The target is a DUF5611 family protein from Archaea, possibly a single domain of it: MKFDIKRGHGSSLEGDGLRKLMQDILGPVKEKDDGTLVTSFGATTQFEVKMLSKTVLSVVSESDKKASPEAMGESSKKYNKFMEAATGFNSKERTKRLKKKAKDGKL

The starting binder is a nanobody (VHH): EVQLVESGGGLVQAGGSLGLSCSASGLTFLRSSMGWYRQAPGKQREFVARISNDGKTYYADTVKGRFTISRDNAKNTVYLQMNSLKPEDTAVYYCSSHLEFFEFYWGQGTLVTVSS

Predicted starting complex, target first:
Amino acid sequence: MKFDIKRGHGSSLEGDGLRKLMQDILGPVKEKDDGTLVTSFGATTQFEVKMLSKTVLSVVSESDKKASPEAMGESSKKYNKFMEAATGFNSKERTKRLKKKAKDGKL
Amino acid sequence: EVQLVESGGGLVQAGGSLGLSCSASGLTFLRSSMGWYRQAPGKQREFVARISNDGKTYYADTVKGRFTISRDNAKNTVYLQMNSLKPEDTAVYYCSSHLEFFEFYWGQGTLVTVSS
Repeated sequence: MKFDIKRGHGSSLEGDGLRKLMQDILGPVKEKDDGTLVTSFGATTQFEVKMLSKTVLSVVSESDKKASPEAMGESSKKYNKFMEAATGFNSKERTKRLKKKAKDGKL
Repeated sequence: EVQLVESGGGLVQAGGSLGLSCSASGLTFLRSSMGWYRQAPGKQREFVARISNDGKTYYADTVKGRFTISRDNAKNTVYLQMNSLKPEDTAVYYCSSHLEFFEFYWGQGTLVTVSS
């Protein structure tokens, strides 16, 4: 899924910026051959992140479908903290942007 | 605003059956994973069942073969059919929803009491 990065915010993710942010908020990070960064946390078994441009973040995730409420809560908290720090948009703004893209067929 | 409203709870004898429903509003239902959790007195809330937006189902081992989760996307409703009920199934049952990992929401809960 593709997420907007607030204009001017993307420079903080360049170089090792994205990796460091993931390590600080989510946990230990591995890198795939194509430069995609991978981690796991809470109920999230696979969390893949790549900066596609200065304004676009690619996020793909898999979860434990039977996760406890505690694990789901950890995933939600860490995901929202990371995505706000990475994109510059809070949860409400990210949701609003995704709903608008869905209405416009631009997902 | 997201709202999840459970119904169908009540008193039932062991070995009996009960159907729960959860009506959802204010969310993108077709893109949401829907589920049921339960909380017995003095215990932590635990996973019961989940149905993904593509219709795949998942069950806790303690309910597998007895409980069936289903969804009606036209009515924005998720169902839990509970068969062969045991006193250990006594709990408040909560409907849940989430769009991937953004947020998840709880309903108010509906009490199911299974008497011996």

The target site is largely helical, taking in P69, M72, S75, S76, Y79 and N80, and further along S91, T95, L98 and A102. Strands contribute M1, S61 and S63, and loops contribute A43, K65 to A67, and L107. Numbering is sequential along each chain rather than by an antibody scheme. All structures and binding effects here are computational predictions, not measurements.

Each trial makes substitutions in the incumbent, the best binder so far, and is compared with it. Residues belong to the binder unless marked as the target's.

## Trial 1: R50K, Y58F, H98L, F104S

With R50K and Y58F in CDR2 and H98L and F104S in CDR3, predicted binding is reduced. Neither the starting design nor this variant can be placed reliably on the target, so there are no contacts to explain the difference. The start remains the incumbent.

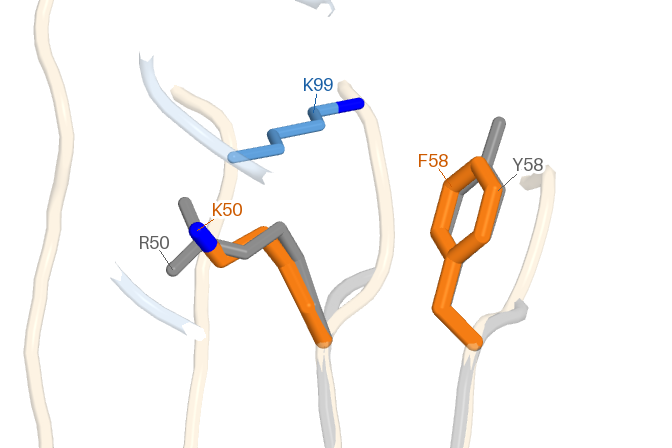
R50K and Y58F with target K99, the old binder laid onto the new pose; old side chains are gray, new ones orange and target residues blue. In every panel, a dashed line is a polar contact in that particular model; a bond that most other predictions lack is treated as absent in the text.

## Trial 2: R31Y, R50D, E100L, F104D

Combining R31Y in CDR1, R50D in CDR2, and E100L and F104D in CDR3 is expected to hurt. The set makes the binder more negative, but its placement is again too uncertain for a structural explanation. Nothing is kept.

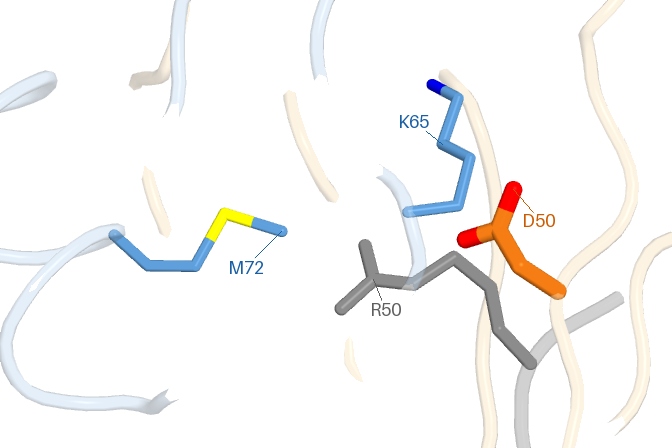
R50D with target K65 and M72.

## Trial 3: R31Y, F102G

Pairing R31Y in CDR1 with F102G in CDR3 makes the nanobody more likely to bind, by the model. A credible pose emerges, with Y31 lying against target L107 and G102 just grazing target S76 and Y79. Tyrosine offers a ring to a hydrophobic neighbor, and glycine may let CDR3 settle closer to the helix, though their contributions cannot be separated. Both are carried forward.

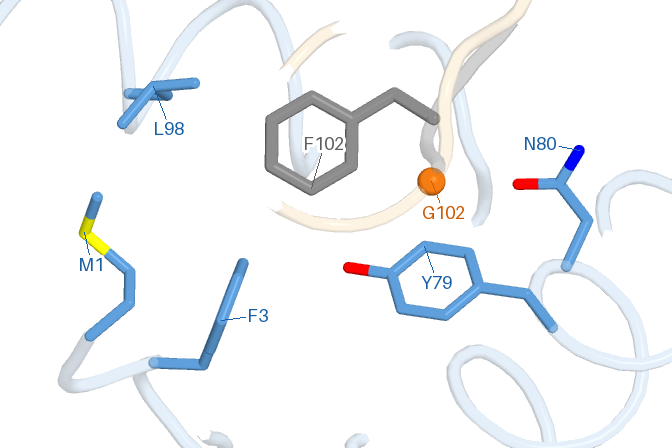
F102G with target M1, F3, Y79, N80 and L98.

## Trial 4: Y58D, H98M, F101W, E103N

Y58D in CDR2, together with H98M, F101W and E103N in CDR3, is computed to be highly unfavorable. All four original residues touch the target. Y58 rests on target K65, H98 on target M72, and F101 on target M1, F3 and Y79, while E103 hydrogen-bonds to target S91 and forms a salt bridge with target R94. The variant has no dependable pose, perhaps because so much is disturbed at once, and is dropped.

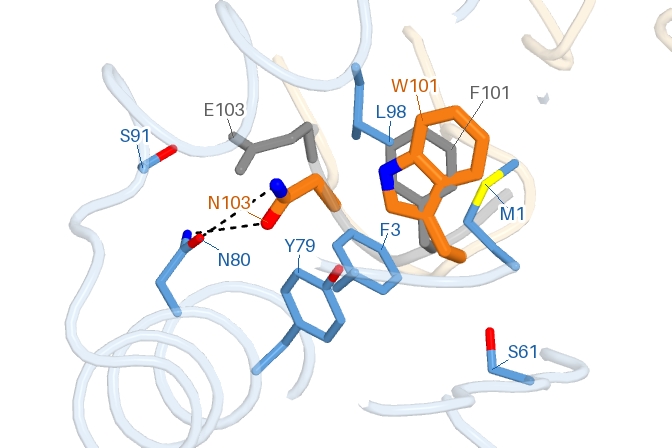
F101W and E103N with target M1, F3, S61, Y79, N80 and S91.

## Trial 5: F101G

F101G, in CDR3, leaves predicted binding essentially unchanged. The ring's packing against target M1, F3 and Y79 gives way to backbone hydrogen bonds with target S61 and Y79, while E100 loses its own backbone bond to target S61. Main-chain bonding apparently makes up for the lost hydrophobic contact. The incumbent stays.

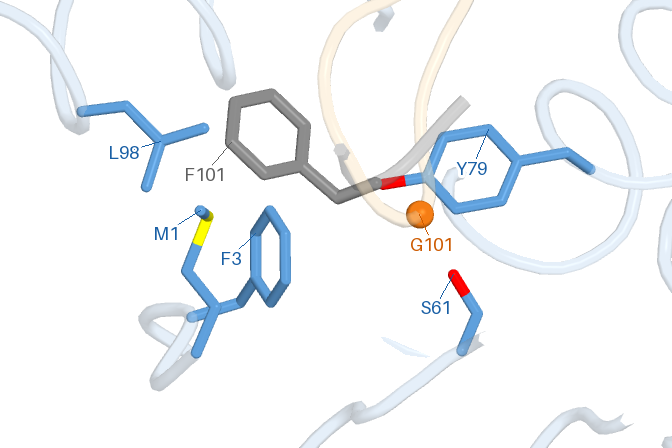
F101G with target M1, F3, S61, Y79 and L98.

## Trial 6: H98Y

H98Y, near the base of CDR3, is computed to be about neutral. Histidine leans on target M72, whereas tyrosine leans on target S63, and R50 gains a hydrogen bond to the backbone of target D64. This looks like an even exchange, and it is not adopted.

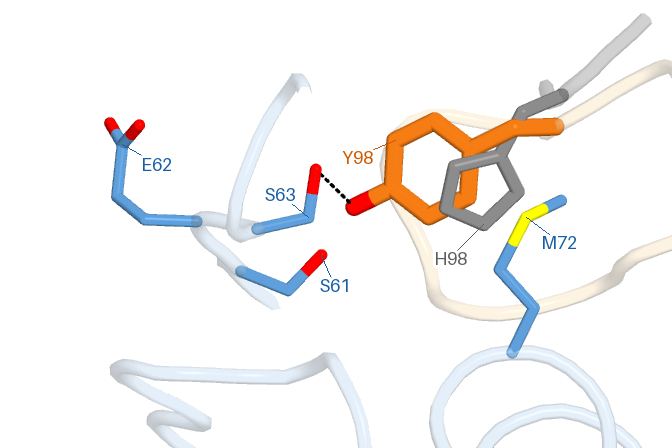
H98Y with target S61, E62, S63 and M72.

## Trial 7: E103Q

With E103Q in CDR3, the design is about as likely to bind as before, by the model. Glutamine gives up the salt bridge to target R94 but keeps the hydrogen bond to target S91 and packs against target Y79. G102 also gains a backbone bond to target S76. The charge therefore seems dispensable, although the incumbent is retained.

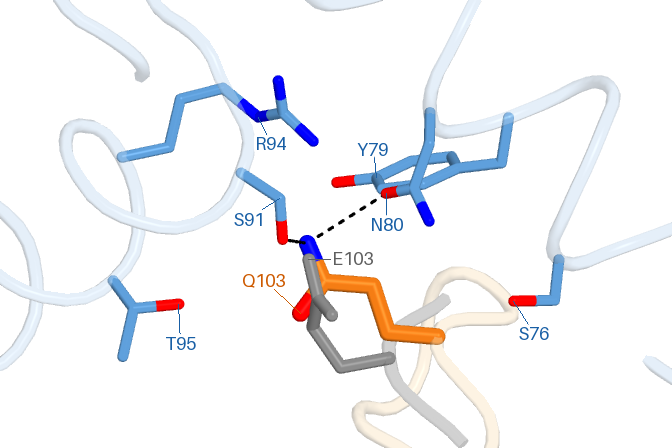
E103Q with target S76, Y79, N80, S91 and R94.

## Trial 8: T28P, E100L, F101G, E103Q

T28P in CDR1, plus E100L, F101G and E103Q in CDR3, is expected to give a stronger binder. P28 packs against target K99, which threonine only brushed. E100 had a backbone bond to target S61 but sat near the like charge of target E62; leucine removes that charge and lightly touches target M1, F3 and Y79. G101 now makes the backbone bond to target S61, and Q103 packs on target Y79 and hydrogen-bonds to target N80.

Since F101G and E103Q were each neutral alone, the gain presumably comes from the other two or from the combination. All four enter the incumbent.

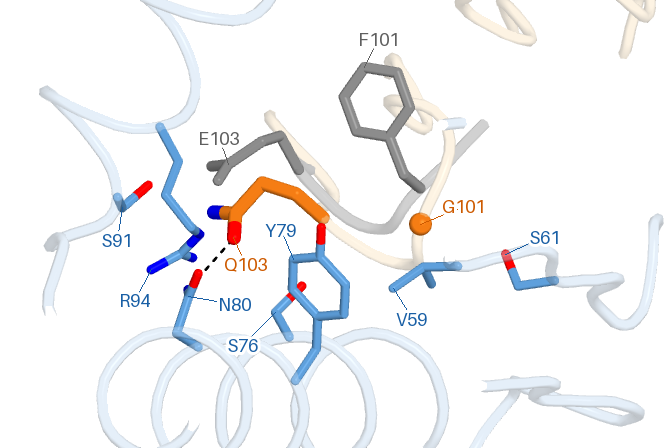
F101G and E103Q with target S61, S76, Y79, N80, S91 and R94.

## Trial 9: R50H, S52T, G101R, F104Y

Predicted binding is sharply reduced by R50H and S52T in CDR2 with G101R and F104Y in CDR3. In the incumbent, R50 packs along target K65 and bonds to its backbone, with S52 at the fringe of that contact. G101 bonds to target S61, and F104 covers target A43, M72 and S75. The variant cannot be placed with confidence. Shortening R50 or crowding position 101 could be responsible, but neither is isolated, and the set is discarded.

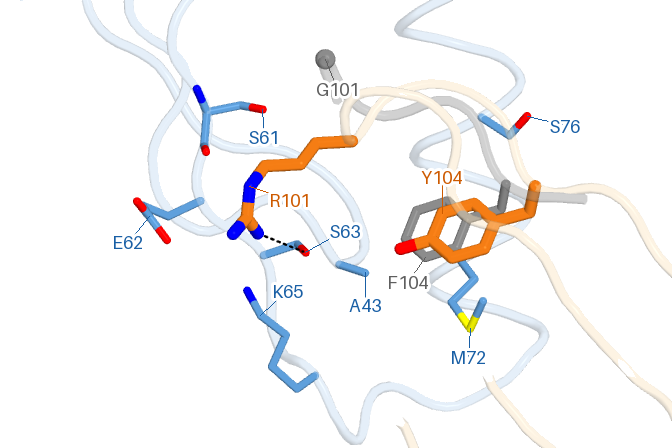
G101R and F104Y with target A43, S61, S63, M72 and S76.

## Trial 10: L99N

The CDR3 substitution L99N is expected to hurt a great deal. Leucine only skims target T95 and L98, and asparagine makes no lasting contact, which hardly explains so large an effect. Elsewhere, however, Y31 leaves target M1, Y37 leaves target M72, and H98 loses its hydrogen bond to target S63. I infer that the leucine helps hold the loop in shape. L99 stays.

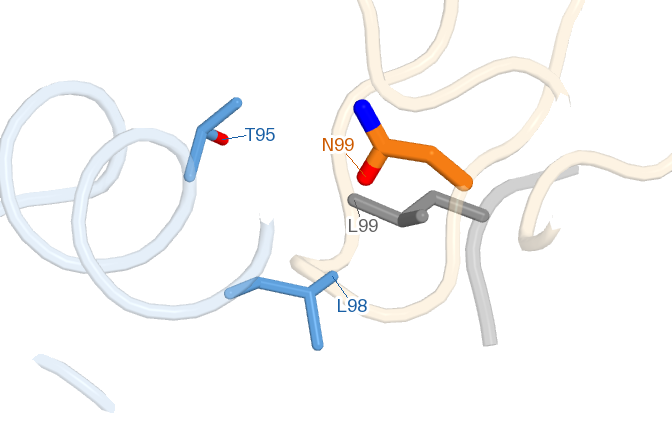
L99N with target T95 and L98.

## Trial 11: Q103N

Shortening a CDR3 side chain with Q103N improves predicted binding. Asparagine preserves glutamine's hydrogen bond to target N80 and its packing on target Y79, and adds both kinds of contact with target S76. Other contacts rearrange, with L99 reaching target M1 and F104 losing its backbone bond to target S76. The shorter amide seems to fit this polar stretch of helix more snugly in this background, and it is kept.

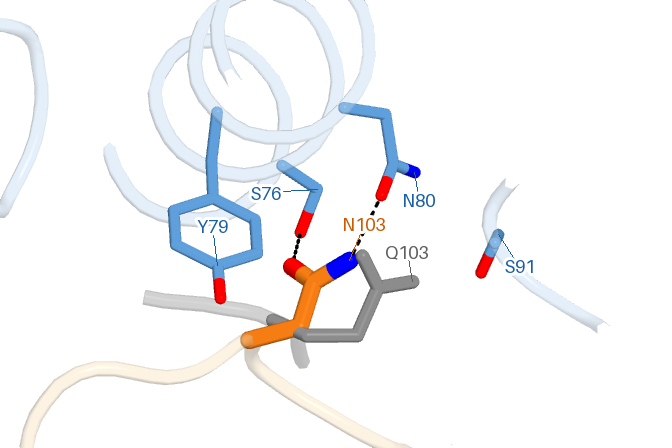
Q103N with target S76, Y79, N80 and S91.

## Trial 12: G101I

G101I, in CDR3, is expected to make a weaker binder. Isoleucine packs against target M1, F3, V59 and V60, but glycine's backbone bonds to target S61 and Y79 disappear, as does the contact of L99 with target M1. Size alone is an unlikely explanation, because phenylalanine matched glycine earlier. A β-branched residue may suit the backbone poorly, or the loop may have less room now that it carries L100. Glycine is retained.

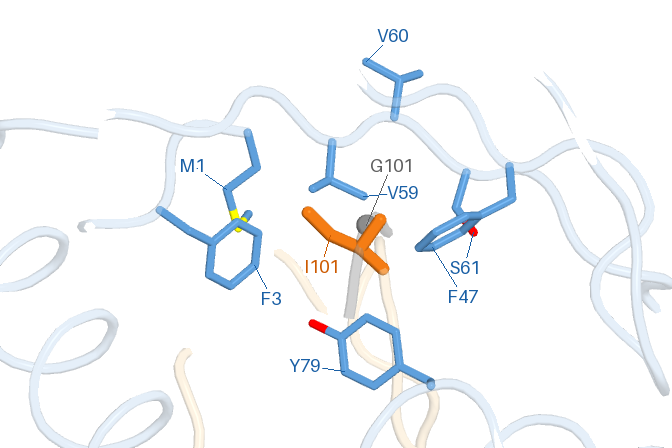
G101I with target M1, F3, V59, V60, S61 and Y79.

## Trial 13: M34T, S52L, H98S, N103Q

M34T in CDR1, S52L in CDR2, and H98S and N103Q in CDR3 are together computed to be favorable. Position 34 has no persistent target contact before or after. L52 lies against target K65, whose long aliphatic stem suits a leucine and which serine did not steadily touch. S98 gives up histidine's contacts with target S63. Q103 packs on target S76, Y79 and N80 and hydrogen-bonds to target N80 and S91, while F104 regains its backbone bond to target S76.

Glutamine's return, after asparagine beat it, need not mean it is better: the other substitutions may supply the gain or change its surroundings. All four are carried forward.

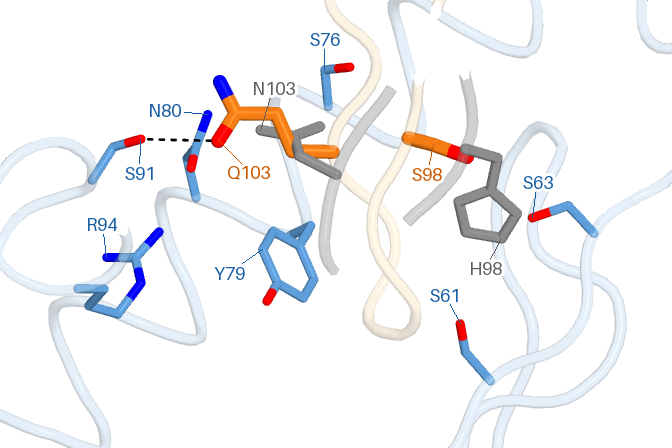
N103Q and H98S with target S63, S76, Y79, N80 and S91.

## Trial 14: L27I, L100F, G102K, Y105S

L27I in CDR1, with L100F, G102K and Y105S in CDR3, makes the design much less likely to bind, by the model. Position 27 stays peripheral, and S105 loses tyrosine's faint contact with target S91 and T95. F100 extends leucine's packing from target M1 to target F3, and K102 reaches target Y79 and S91 where glycine only grazed the helix. But the pose shifts, and framework Y37 loses target A67 and M72. The added bulk may buy local contacts at the expense of overall fit. The incumbent stands.

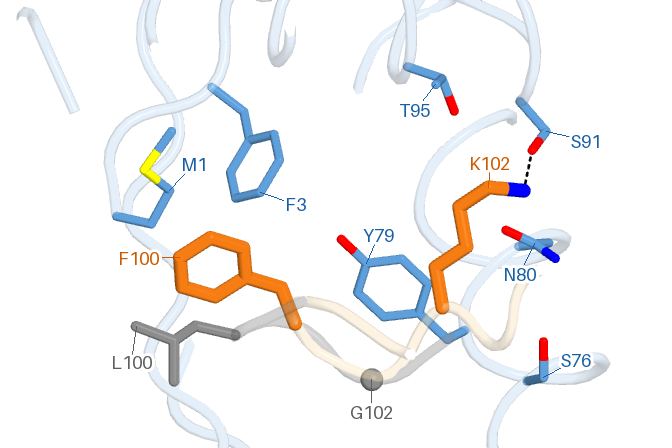
L100F and G102K with target M1, F3, Y79 and S91.

## Trial 15: L30S, L100D, G101S, Q103E

A far weaker binder is expected from L30S in CDR1 with L100D, G101S and Q103E in CDR3. Position 30 stays clear of the target. D100 trades leucine's packing on target M1 for a backbone bond to target S61, and S101 bonds to target S61 and Y79. E103 recovers the salt bridge to target R94 but loses target S76 and N80. Putting a carboxylate where leucine met a hydrophobic surface may be costly, though the blame cannot be assigned. None is kept.

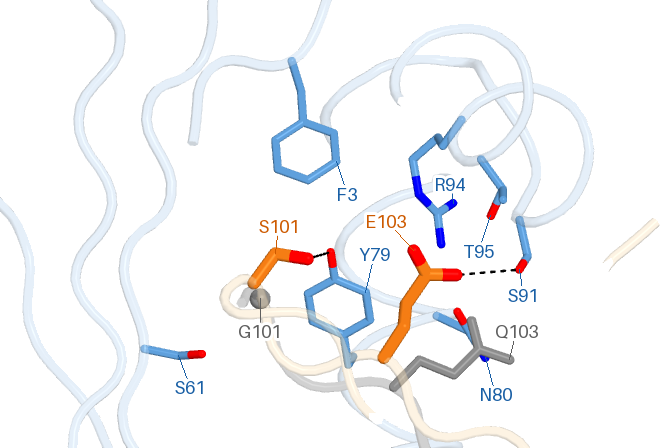
Q103E and G101S with target F3, S61, Y79, S91 and R94.

## Trial 16: L52N, Y59D

After L52N and Y59D, both in CDR2, predicted binding is about the same. Asparagine has only a glancing contact with target K65, suggesting that leucine's packing there is not essential. Position 59 bonds to target K66 through its backbone, which aspartate does as well as tyrosine. The incumbent is unchanged.

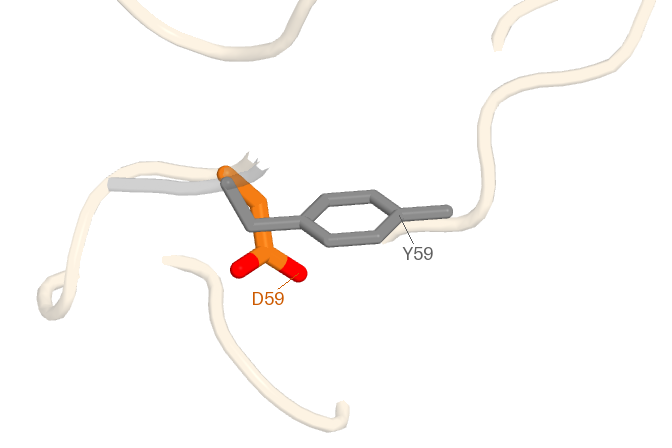
Y59D, with no target residue close enough to be drawn.

## Trial 17: F104Y

Adding a hydroxyl in CDR3 with F104Y is expected to help. Tyrosine keeps phenylalanine's packing on target A43 and M72 and its backbone bond to target S76, while the contact with target S75 lapses. No new hydrogen bond appears, so the contacts do not explain the gain. The substitution also featured in trial 9, where its companions were probably the problem. Y104 joins the incumbent.

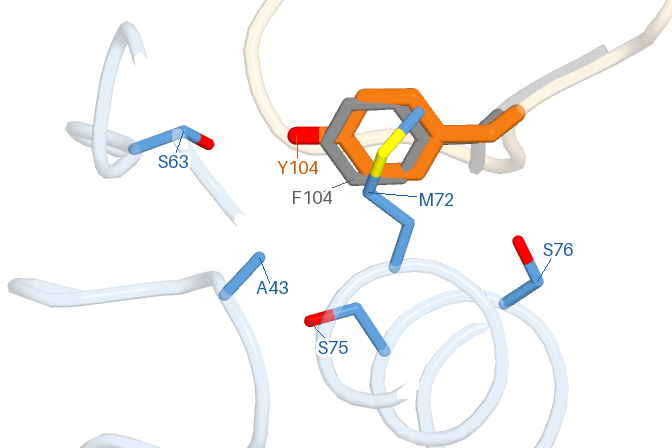
F104Y with target A43, S63, M72, S75 and S76.

## Trial 18: Y104I

At the same CDR3 position, Y104I is computed to be strongly unfavorable. Isoleucine packs on target M72 and S76 but loses target A43 and the backbone bond to target S76. Next door, Q103 loses its hydrogen bonds to target N80 and S91. Hydrophobicity alone seems insufficient; a flat ring probably both spans this patch and positions its neighbor. Tyrosine stays.

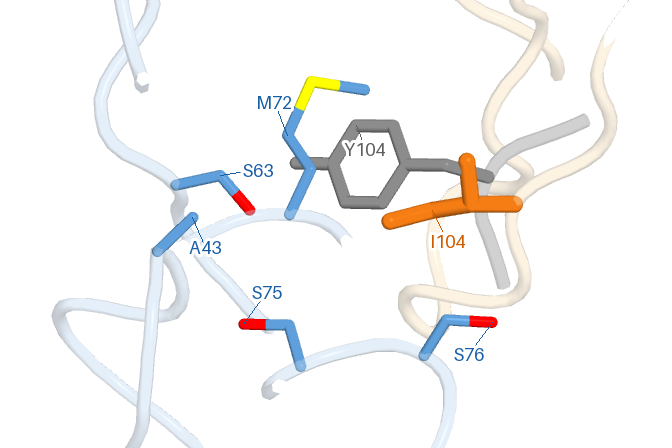
Y104I with target A43, S63, M72, S75 and S76.

## Trial 19: G26A, R50K, G101K, Y104Q

G26A in CDR1, R50K in CDR2, and G101K and Y104Q in CDR3 greatly reduce predicted binding. The two glycines had only light contacts, but R50 held target K65 and Y104 covered target A43 and M72. No reliable pose remains. Losing the ring would be consistent with trial 18, although any of the four may contribute. The variant is set aside.

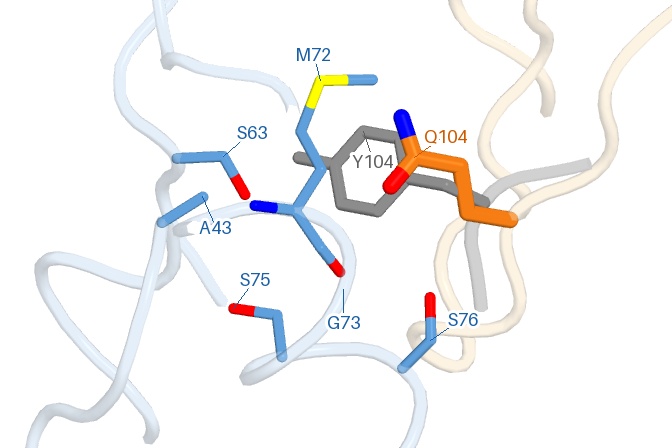
Y104Q with target A43, M72, S75 and S76, the variant laid onto the earlier design's pose.

## The best design and what the target wants

The best design comes from trial 17 and carries T28P, R31Y, M34T, S52L, H98S, E100L, F101G, F102G, E103Q and F104Y. It has a confidently modelled interface and is predicted to be far more likely to bind than the start.

Its sequence is: EVQLVESGGGLVQAGGSLGLSCSASGLPFLYSSTGWYRQAPGKQREFVARILNDGKTYYADTVKGRFTISRDNAKNTVYLQMNSLKPEDTAVYYCSSSLLGGQYYWGQGTLVTVSS

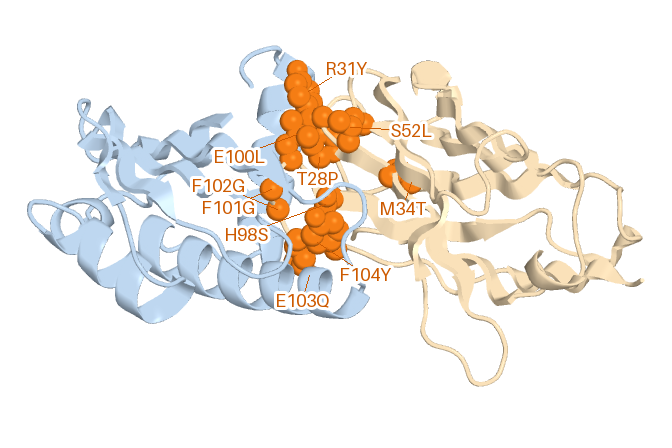
The whole final complex, with the target pale blue, the binder pale orange and side chains that differ from the start as orange spheres.

In CDR3, the predictions favor an aromatic ring at 104, preferably tyrosine, over target A43 and M72. They favor an amide at 103 bonding to target N80, with the better length possibly depending on context, and leucine at 99 beside target L98. The run of L100, G101 and G102 offers backbone bonding to target S61, although these residues arrived in groups and their individual value is uncertain.

Around this loop, Y31 covers target A102 and L107. F47, R50, L52 and Y58 gather around target K65, and the backbone of Y59 bonds to target K66. Every variant replacing R50 fared worse, but always alongside other substitutions. Framework Y37, R45 and W106 pack against target P69, with both aromatics also on target M72; these were never varied.

The predictions argue most clearly against asparagine at 99, isoleucine at 101 and loss of the ring at 104, and more tentatively against acid at 100 or long basic side chains at 101 and 102. They favor preserving the seating of the whole loop over adding a salt bridge or hydrophobic contact that disturbs it.